# An antibody Fv against the helical face of a PqqD family protein

The surface this antibody Fv covers on its target, a PqqD family protein from Thermoprotei, is largely helical. One helix presents proline, leucine and isoleucine among glutamates, a glutamine and an arginine. Around it lie a charged loop, a short stretch of alanine and glycine, and an arginine near the N-terminus. Every structure and outcome here is computed, and none has been confirmed by experiment.

Target sequence: MSGKVATTYERVKELKPSKAGSELGFDGQNYLVALSENDVYALAAGAYYVWSLCNGEKTVEQIVKEITTELSSVSESKEKIEEEELREPVALILEQLARVGLISYK

Starting design: VH: EVQLVESGGGVVQPGGSLRLSCAASGFTSRIFIMSWIRQAPGKGLEWVSGILSYGLSIYYRDSVKGRFTISRDNSRKTLYLQMNSLRAEDTAVYYCARAEFISGELQPYQYWGQGTTVTVSS VL: DIVMTQTPLSLPVTPGEPASISCRSNQDLSDSFGNTYVEWYLQKPGQSPRLLIYKVSNRFSGVPDRFSGSGAGTDFTLRISRVEAEDVGVYYCMQKRFLELTFGQGTKVDIK

The predicted pose of the binder on its target:
Amino acid sequence: MSGKVATTYERVKELKPSKAGSELGFDGQNYLVALSENDVYALAAGAYYVWSLCNGEKTVEQIVKEITTELSSVSESKEKIEEEELREPVALILEQLARVGLISYK
Amino acid sequence: EVQLVESGGGVVQPGGSLRLSCAASGFTSRIFIMSWIRQAPGKGLEWVSGILSYGLSIYYRDSVKGRFTISRDNSRKTLYLQMNSLRAEDTAVYYCARAEFISGELQPYQYWGQGTTVTVSS
Amino acid sequence: DIVMTQTPLSLPVTPGEPASISCRSNQDLSDSFGNTYVEWYLQKPGQSPRLLIYKVSNRFSGVPDRFSGSGAGTDFTLRISRVEAEDVGVYYCMQKRFLELTFGQGTKVDIK
């Protein structure tokens, strides 16, 4: 631990993000989410699914587990995707969502 | 030995379309970020679009939204940029670049292809 | 939207002399955990960009000791302690605070 900067995941893994905004639907390419009439965001399917799991009651660790299960069930690869591989990617998606106010921690 | 190779550039009239490819070889990671970055003649680097593995996140610069589509074929290990409704300002060398995750930590963009040239002129 | 502003845009140098390039963002590029996501690249004539520095001050593998990075918050600097002829090219700072990247305009370093 000493001398090592923790990953984003390690810092947020026990936090319980809460989503904000209203779903407007799918436009054929992206899922649309609005914070207000003038703040509409287009999310790719993975980011949308992460956002949709943010109910204020699931930790980031639990969200990563759920994403891992979902991605493995639809994967065409013979190799299963491991939870450890998705920890930081999901944490970075959450940071991007927090930047624009689509989620908050606590 | 890892390598990124872009292809699919060419000359096209305004309003036309092109699809760029970036073939990746020698990489063993399954989770990564790839981006398209372009450089107009005599100008600086400009990020265009990025994709996180499996399409977990896809993002575009505002000026290309609705016209460009980034995608990846996992079986061919090839990144694509479908460019529609091309404009003169899209004229550039297009690079693909890749950032790995090592021990769960996002690495810098250390891998770049050689670029492919797109010219949009009437 | 994050904007990266480099100065100078053109930097004529004499071999053996130091050089310094400034990069300023319109937003703090640190996260709440103290990480700062600034990278520096060199594009030599006719080549693709090459990574020099990441996370403000870390030299990438194989990058000579004469290159160093520093800065915090919104202000970042690349220094070359003794410029060599092979250092000619265009230098870019780049932010990676979020998944969307932004480059500075570039600084062309050339021999006087």
């Amino acid at each position: 631990m000493s001398g090592k900067v923790a990953t984003t995941y390690e810092r947020v893994k026990e936090l319980k993000p809460s989503k904000a905004g209203s779903e407007l639907g799918f436009d054929g390419q992206n899922y649309l989410v609005a914070l207000s009439e003038n703040d509409v965001y287009a999310l790719a399917a993975g980011a949308y699914y992460v956002w949709s799991l943010c109910n204020g009651e699931k930790t980031v660790e639990q969200i990563v587990k759920e994403i891992t299960t979902e991605l493995s069930s639809v994967s065409e690869s013979k190799e299963k995707i491991e939870e450890e591989e998705l920890r930081e990617p999901v944490a970075l998606i959450l940071e991007q969502l927090a930047r624009v106010g689509l989620i908050s921690y606590k | 030995e890892v390598q990124l190779v872009e292809s699919g550039g060419g000359v096209v009239q305004p309003g036309g379309s092109l699809r760029l490819s970036c073939a990746a070889s020698g990489f063993t990671s399954r989770i990564f970020i790839m981006s398209w970055i372009r450089q107009a003649p005599g100008k600086g680097l400009e990020w265009v679009s990025g994709i996180l593995s499996y399409g977990l996140s896809i993002y575009y610069r505002d000026s290309v939204k609705g016209r460009f589509t980034i995608s990846r074929d996992n079986s061919r290990k090839t990144l694509y940029l479908q460019m529609n409704s091309l404009r003169a300002e899209d004229t550039a060398v297009y690079y693909c670049a890749r950032a790995e995750f090592i021990s769960g930590e996002l690495q810098p963009y250390q891998y770049w292809g050689q670029g492919t040239t797109v010219t949009v002129s009437s | 939207d994050i904007v990266m502003t480099q100065t100078p845009l053109s930097l004529p140098v004499t071999p053996g002399e130091p050089a310094s390039i400034s990069c300023r963002s319109n937003q703090d590029l640190s996260d709440s955990f103290g990480n700062t996501y600034v990278e520096w690249y060199l594009q030599k004539p006719g080549q693709s960009p090459r990574l020099l520095i990441y996370k403000v001050s870390n030299r990438f593998s194989g990058v000579p000791d004469r290159f160093s990075g520093s800065g915090a918050g919104t202000d970042f600097t690349l220094r070359i302690s003794r410029v060599e002829a092979e250092d000619v090219g265009v230098y870019y700072c780049m932010q990676k605070r979020f998944l969307e990247l932004t480059f500075g305009q570039g600084t062309k370093v050339d021999i006087k």

Numbering runs sequentially along each chain and follows no antibody scheme. Binder residues are always marked heavy or light, and unmarked residues belong to the target. Each step is made on the current lead, the best design so far, and judged against it.

## The central helix and its neighbors

Step 1 is heavy L106N, in CDR-H3. When it is modeled, the complex is greatly destabilized. The leucine rests against L92 on the central helix, while the asparagine variant has no reliable placement on the target. Asparagine is similar in size but polar, so the likely cost is the loss of a hydrophobic partner for L92. The leucine stays.

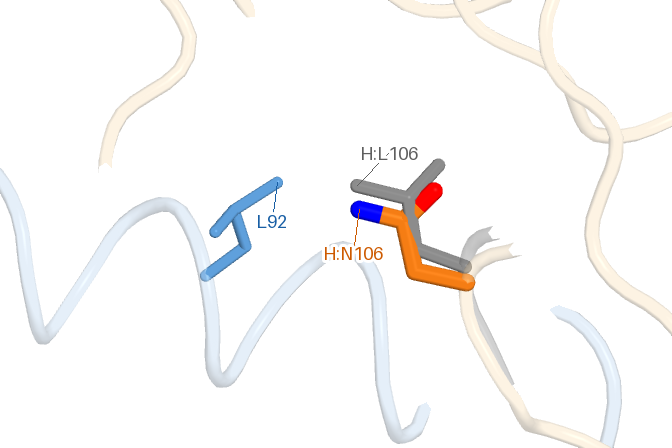
Heavy L106N beside target L92, with the old side chain gray, the new one orange and the target blue. The close-ups each come from a single predicted structure, whose polar contacts are dashed; the text follows the consensus of the predictions, so the two can differ.

Step 2 pairs heavy L56I with light E100T, and the variant's predicted affinity comes out far behind the current lead's. In the lead, heavy L56 in CDR-H2 makes a backbone-to-backbone hydrogen bond with A47, and light E100 in CDR-L3 has a hydrogen bond to Q96 and a salt bridge to R99. The variant's position is too uncertain to read contacts from. Threonine cannot form the salt bridge, and a β-branched isoleucine may disturb the backbone pairing, but the effects cannot be separated. Both swaps are dropped.

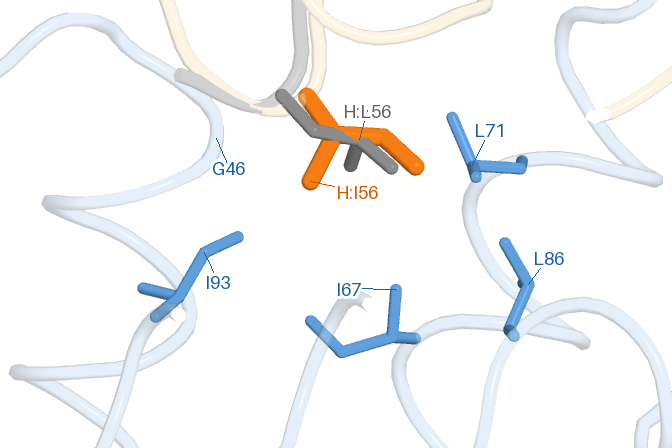
Heavy L56I among target G46, I67, L71, L86 and I93.

After step 3, heavy S103N with light Q27E, the binder is predicted to hold the target more tightly than the current lead does. Heavy position 103 has no lasting contact before or after. Light Q27 has none either, but the glutamate forms a salt bridge with R99, which gives up its bridge to light E100 and gains contact with light I2. Light F33 also meets A6, and light R97 comes near the similarly charged R11. The new pairing at R99 is a plausible source of the gain, though neither swap is tested alone. Both enter the lead.

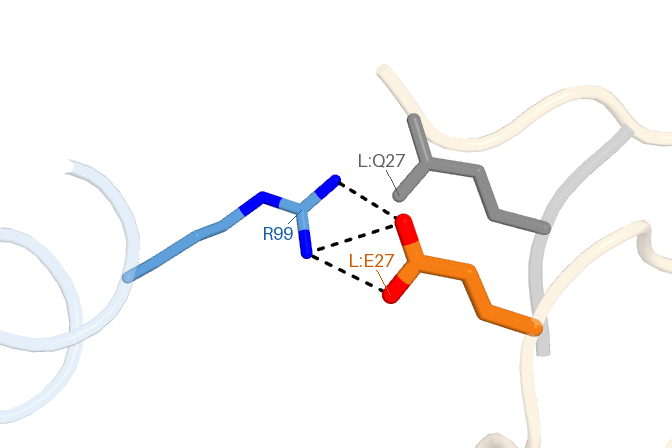
Light Q27E beside target R99.

## CDR-L1 at the N-terminal helix

Step 4 is light D31N, and the modeled complex is destabilized. The aspartate only grazes R11, and the asparagine only grazes T8 and E95. Light F33 trades A6 for contacts with R11 and V12, and heavy Y59 gains a hydrogen bond to Q96, so the contacts do not readily explain the loss. Possibly this version of the loop benefits from a negative charge near R11. The lead is unchanged.

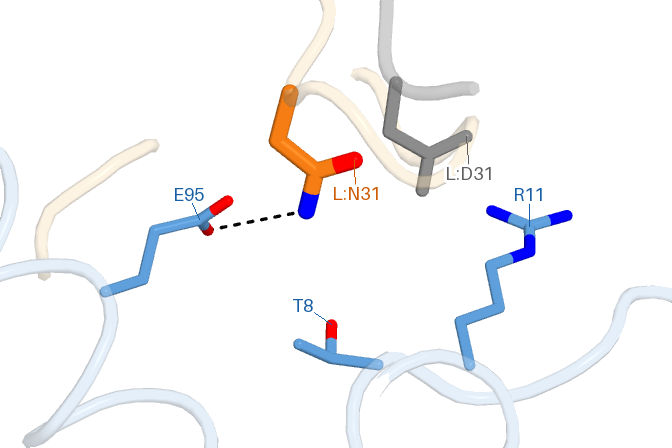
Light D31N with target T8, R11 and E95.

## The heavy chain along the central helix and charged loop

Step 5 is heavy F101D, whose computed affinity falls far behind that of the current lead. The CDR-H3 phenylalanine lies across E88, P89 and L92, and with aspartate no dependable complex emerges. The swap removes a broad nonpolar surface and would put a negative charge beside E88, either of which could be costly. The phenylalanine stays.

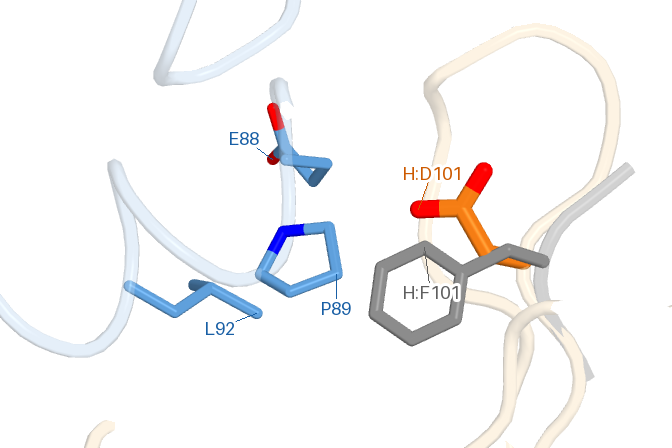
Heavy F101D with target E88, P89 and L92.

After step 6, heavy F32Y, the binder is expected to hold on about as tightly as the current lead. Neither ring makes a persistent contact with the target, so the added hydroxyl appears to have nothing there to engage. A new contact between heavy Y54 and L86 brings no evident benefit, and the swap is not kept.

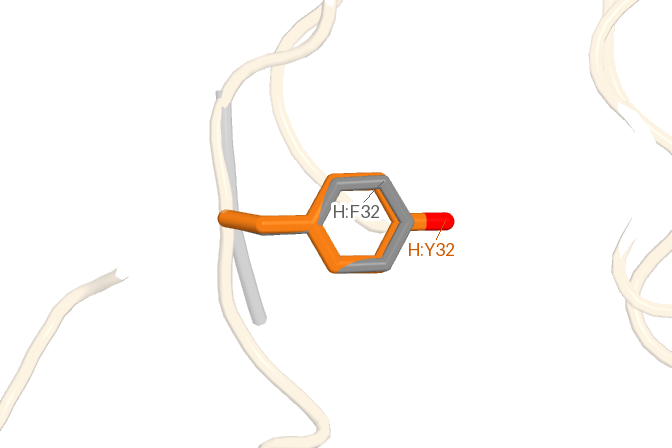
Heavy F32Y, with no target residue near enough to be drawn.

Step 7 combines heavy L52Y with light F98L. When the pair is modeled, the complex is strongly destabilized. Heavy position 52 still touches P89 and I93, and light position 98 still touches R99. Elsewhere, heavy L56 loses L71, and the positive charge of light R97 now lies near R99 instead of R11. Tyrosine may fit poorly against the nonpolar helix face, or leucine may fill less space than the ring it replaces, but the contacts do not single out either. Neither swap is kept.

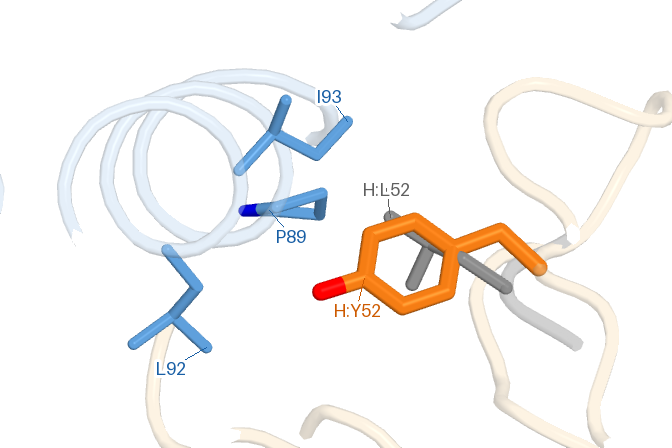
Heavy L52Y with target P89, L92 and I93.

Step 8 makes heavy R30Y and heavy Y54L, and predicted affinity comes out far behind the current lead's. The CDR-H1 arginine forms salt bridges with E79 and E85 and a hydrogen bond to the K80 backbone, whereas tyrosine merely leans on E79. Heavy Y54 sits against I81, whereas leucine only brushes L71, I81 and L86. Lost charge pairing and looser packing may both contribute, and both original residues stay.

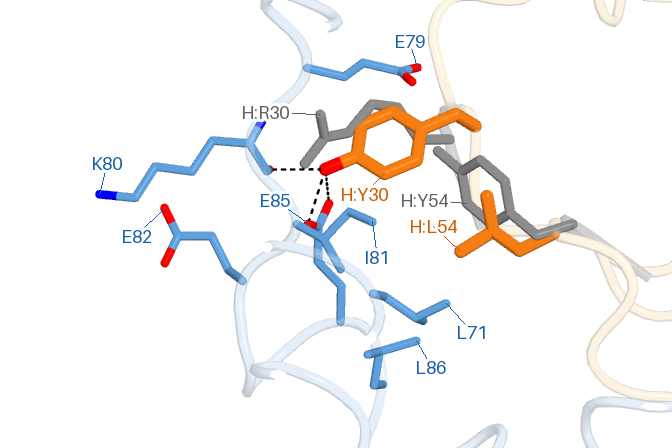
Heavy R30Y and heavy Y54L with target L71, E79, K80, I81, E82, E85 and L86.

After step 9, heavy L52F with light Y37F, the modeled binder grips the target about as tightly as the current lead does. Heavy F52 keeps the contacts with P89 and I93. Light position 37 loses its faint touch on A6 and T8, and the backbone of light L99 gains a hydrogen bond to Q96. A ring therefore seems tolerable at heavy position 52, which suggests that the loss in step 7 involves the tyrosine hydroxyl, light F98L or both. The lead stays as it is.

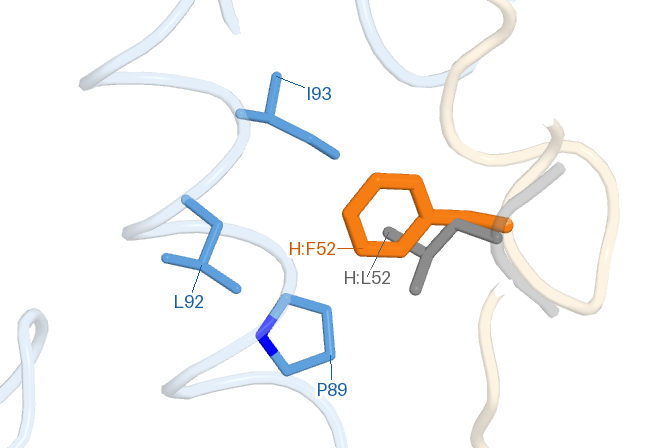
Heavy L52F with target P89, L92 and I93.

## The light chain between R11 and R99

Step 10 introduces light N35D and light R97F, and the modeled complex is stabilized. Light position 35 exchanges a hydrogen bond to the A6 backbone for a salt bridge with R11. Light R97 pairs with E95 but also sits near R11, while the phenylalanine lies against R99 and hydrogen-bonds to Q96 through its backbone. Light F98 gains L92 and I93, and heavy I31 gains L86. In exchange, R99 loses its contacts with light I2 and light E27, and light F33 leaves A6.

Together the swaps replace repulsion near R11 with attraction and extend the nonpolar cover of the central helix. That probably explains the gain, although their separate shares are unknown. Both are carried forward.

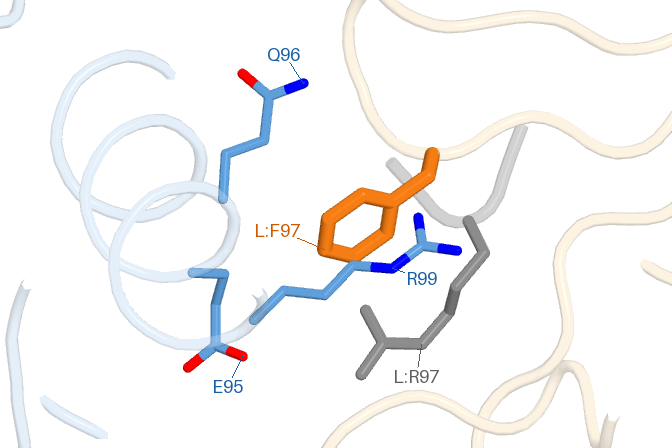
Light R97F with target E95, Q96 and R99, the old binder overlaid on the new pose.

Step 11 is light F98I, and its predicted affinity trails that of the current lead. Phenylalanine spans L92, I93 and Q96, but isoleucine reaches only L92 and Q96. The backbone hydrogen bond from light F97 to Q96 also goes, as does the contact of heavy Y54 with L71. Being hydrophobic seems insufficient here without the reach of the ring, and the phenylalanine is retained.

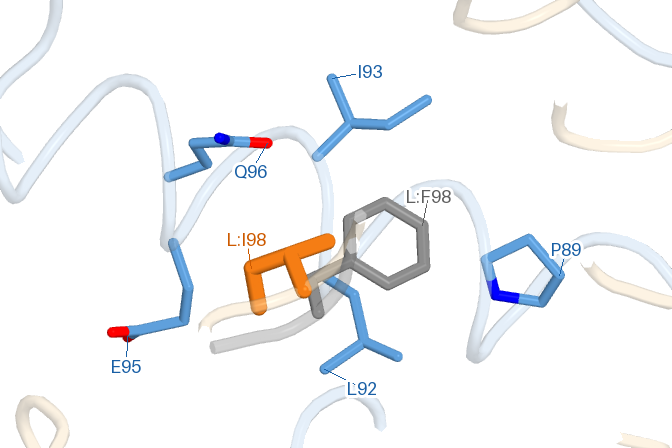
Light F98I with target P89, L92, I93, E95 and Q96.

## The flanks of the interface

After step 12, heavy L56K, the binder is predicted to hold the target far more loosely than the current lead does. Leucine rests on L71 and pairs its backbone with that of A47. Lysine instead lies against A45 and pairs with the G46 backbone. Heavy I31 loses P89, and heavy L52 and heavy S57 lose I93. CDR-L1 gains backbone hydrogen bonds to E95 and R99, but light D31 comes near the similarly charged E95. A charged side chain probably suits the space by L71 poorly and shifts the heavy chain's seat on the helix. The swap is dropped.

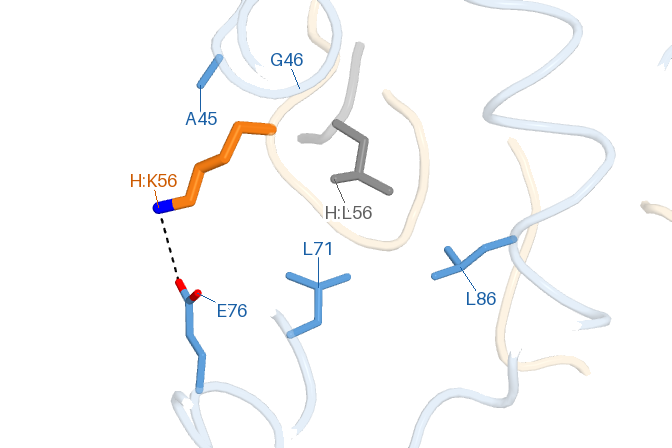
Heavy L56K with target A45, G46, L71, E76 and L86.

Step 13 is light D31N again, on the current lead, and the modeled complex is stabilized. The aspartate has no stable contact, and the asparagine just skims T8 and E95. The clearer changes are nearby: light E27 regains its salt bridge with R99, and backbone hydrogen bonds form from light S32 to E95 and from light F33 to R11.

The same swap loses in step 4, so its effect depends on the swaps added in step 10. One reading is that light D35 now supplies the negative charge for R11, while light R97 is no longer there to offset E95. An acid at light position 31 would then be both redundant and mildly repelled. The asparagine joins the lead.

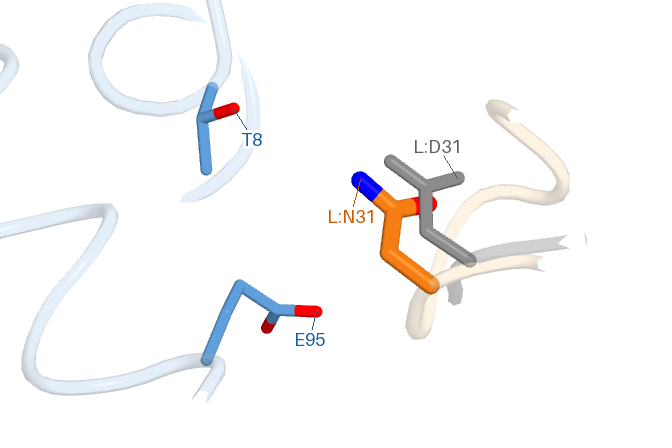
Light D31N with target T8 and E95.

Step 14 is heavy G55D, and its computed affinity comes out behind the current lead's. Both residues make only glancing contact with A44 and G46. However, neighboring heavy L56 loses its packing and backbone hydrogen bond with G46, and heavy I31 loses I81. Glycine may allow a turn in CDR-H2 that aspartate distorts. The glycine stays.

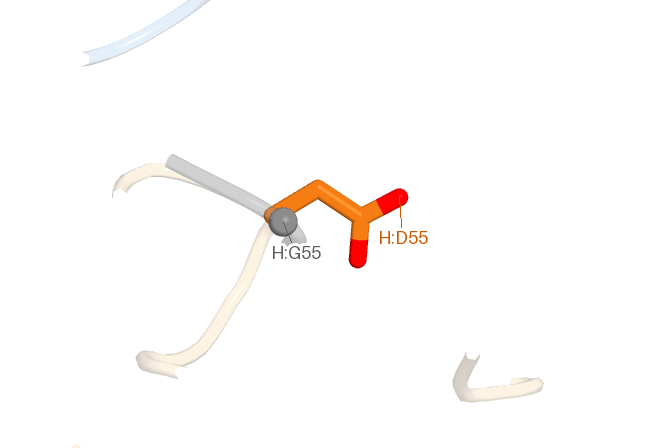
Heavy G55D, with no target residue close enough to appear.

After step 15, heavy I31R with light L99I, the binder is expected to hold on more loosely than the current lead. Heavy I31 nestles among I81, E85, L86 and P89. Arginine finds a salt bridge with E84 but keeps only E85 from that group, while light position 99 loses its faint contact with Q96. Heavy Y59 and light F98 gain contacts, but heavy positions 56, 57 and 58 lose theirs with A47, I93 and A44, respectively. The salt bridge may not repay the lost packing, though the light swap could also contribute. Neither is kept.

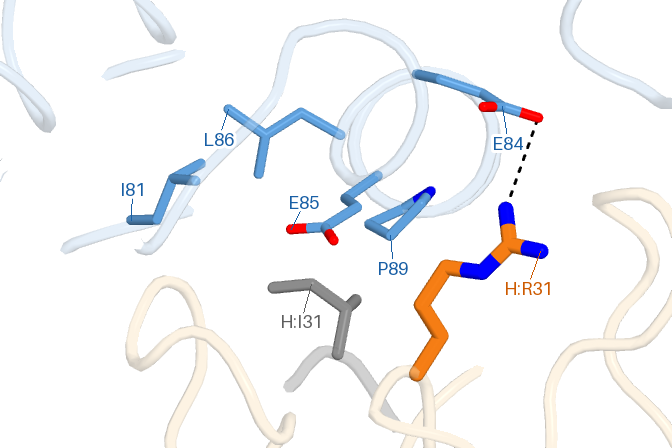
Heavy I31R with target I81, E84, E85, L86 and P89.

## The whole interface

The best design overall is the lead from step 13, which carries heavy S103N and light Q27E, D31N, N35D and R97F. It is predicted to bind far better than the starting design, and its interface is modeled with confidence.

Final design: VH: EVQLVESGGGVVQPGGSLRLSCAASGFTSRIFIMSWIRQAPGKGLEWVSGILSYGLSIYYRDSVKGRFTISRDNSRKTLYLQMNSLRAEDTAVYYCARAEFINGELQPYQYWGQGTTVTVSS VL: DIVMTQTPLSLPVTPGEPASISCRSNEDLSNSFGDTYVEWYLQKPGQSPRLLIYKVSNRFSGVPDRFSGSGAGTDFTLRISRVEAEDVGVYYCMQKFFLELTFGQGTKVDIK

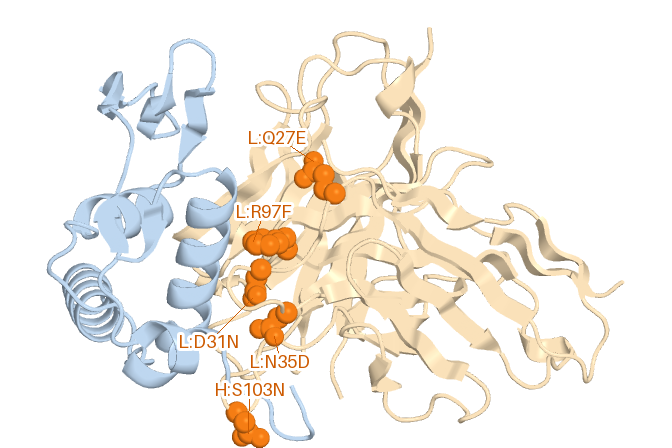
The final complex, with the target pale blue, the binder pale orange and the side chains that differ from the start shown as orange spheres.

The predictions favor a broad hydrophobic cover over P89, L92 and I93. Single swaps support phenylalanine at heavy 101 and light 98, and leucine at heavy 106. Paired swaps suggest isoleucine at heavy 31, leucine or phenylalanine at heavy 52, and phenylalanine at light 97, farther along the helix. Beside this patch, heavy G55 and heavy L56 are favored where CDR-H2 meets the backbone of G46 and A47.

Around the edge, the favored designs match the target's charges, with heavy R30 at E85, light D35 at R11 and light E27 at R99, although the evidence for each comes from paired swaps. A neutral asparagine at light 31 is favored only once light D35 and light F97 are present. The predictions argue against putting polar or charged side chains into the hydrophobic contacts, shrinking the rings that lie on the central helix, or replacing the glycine at heavy 55.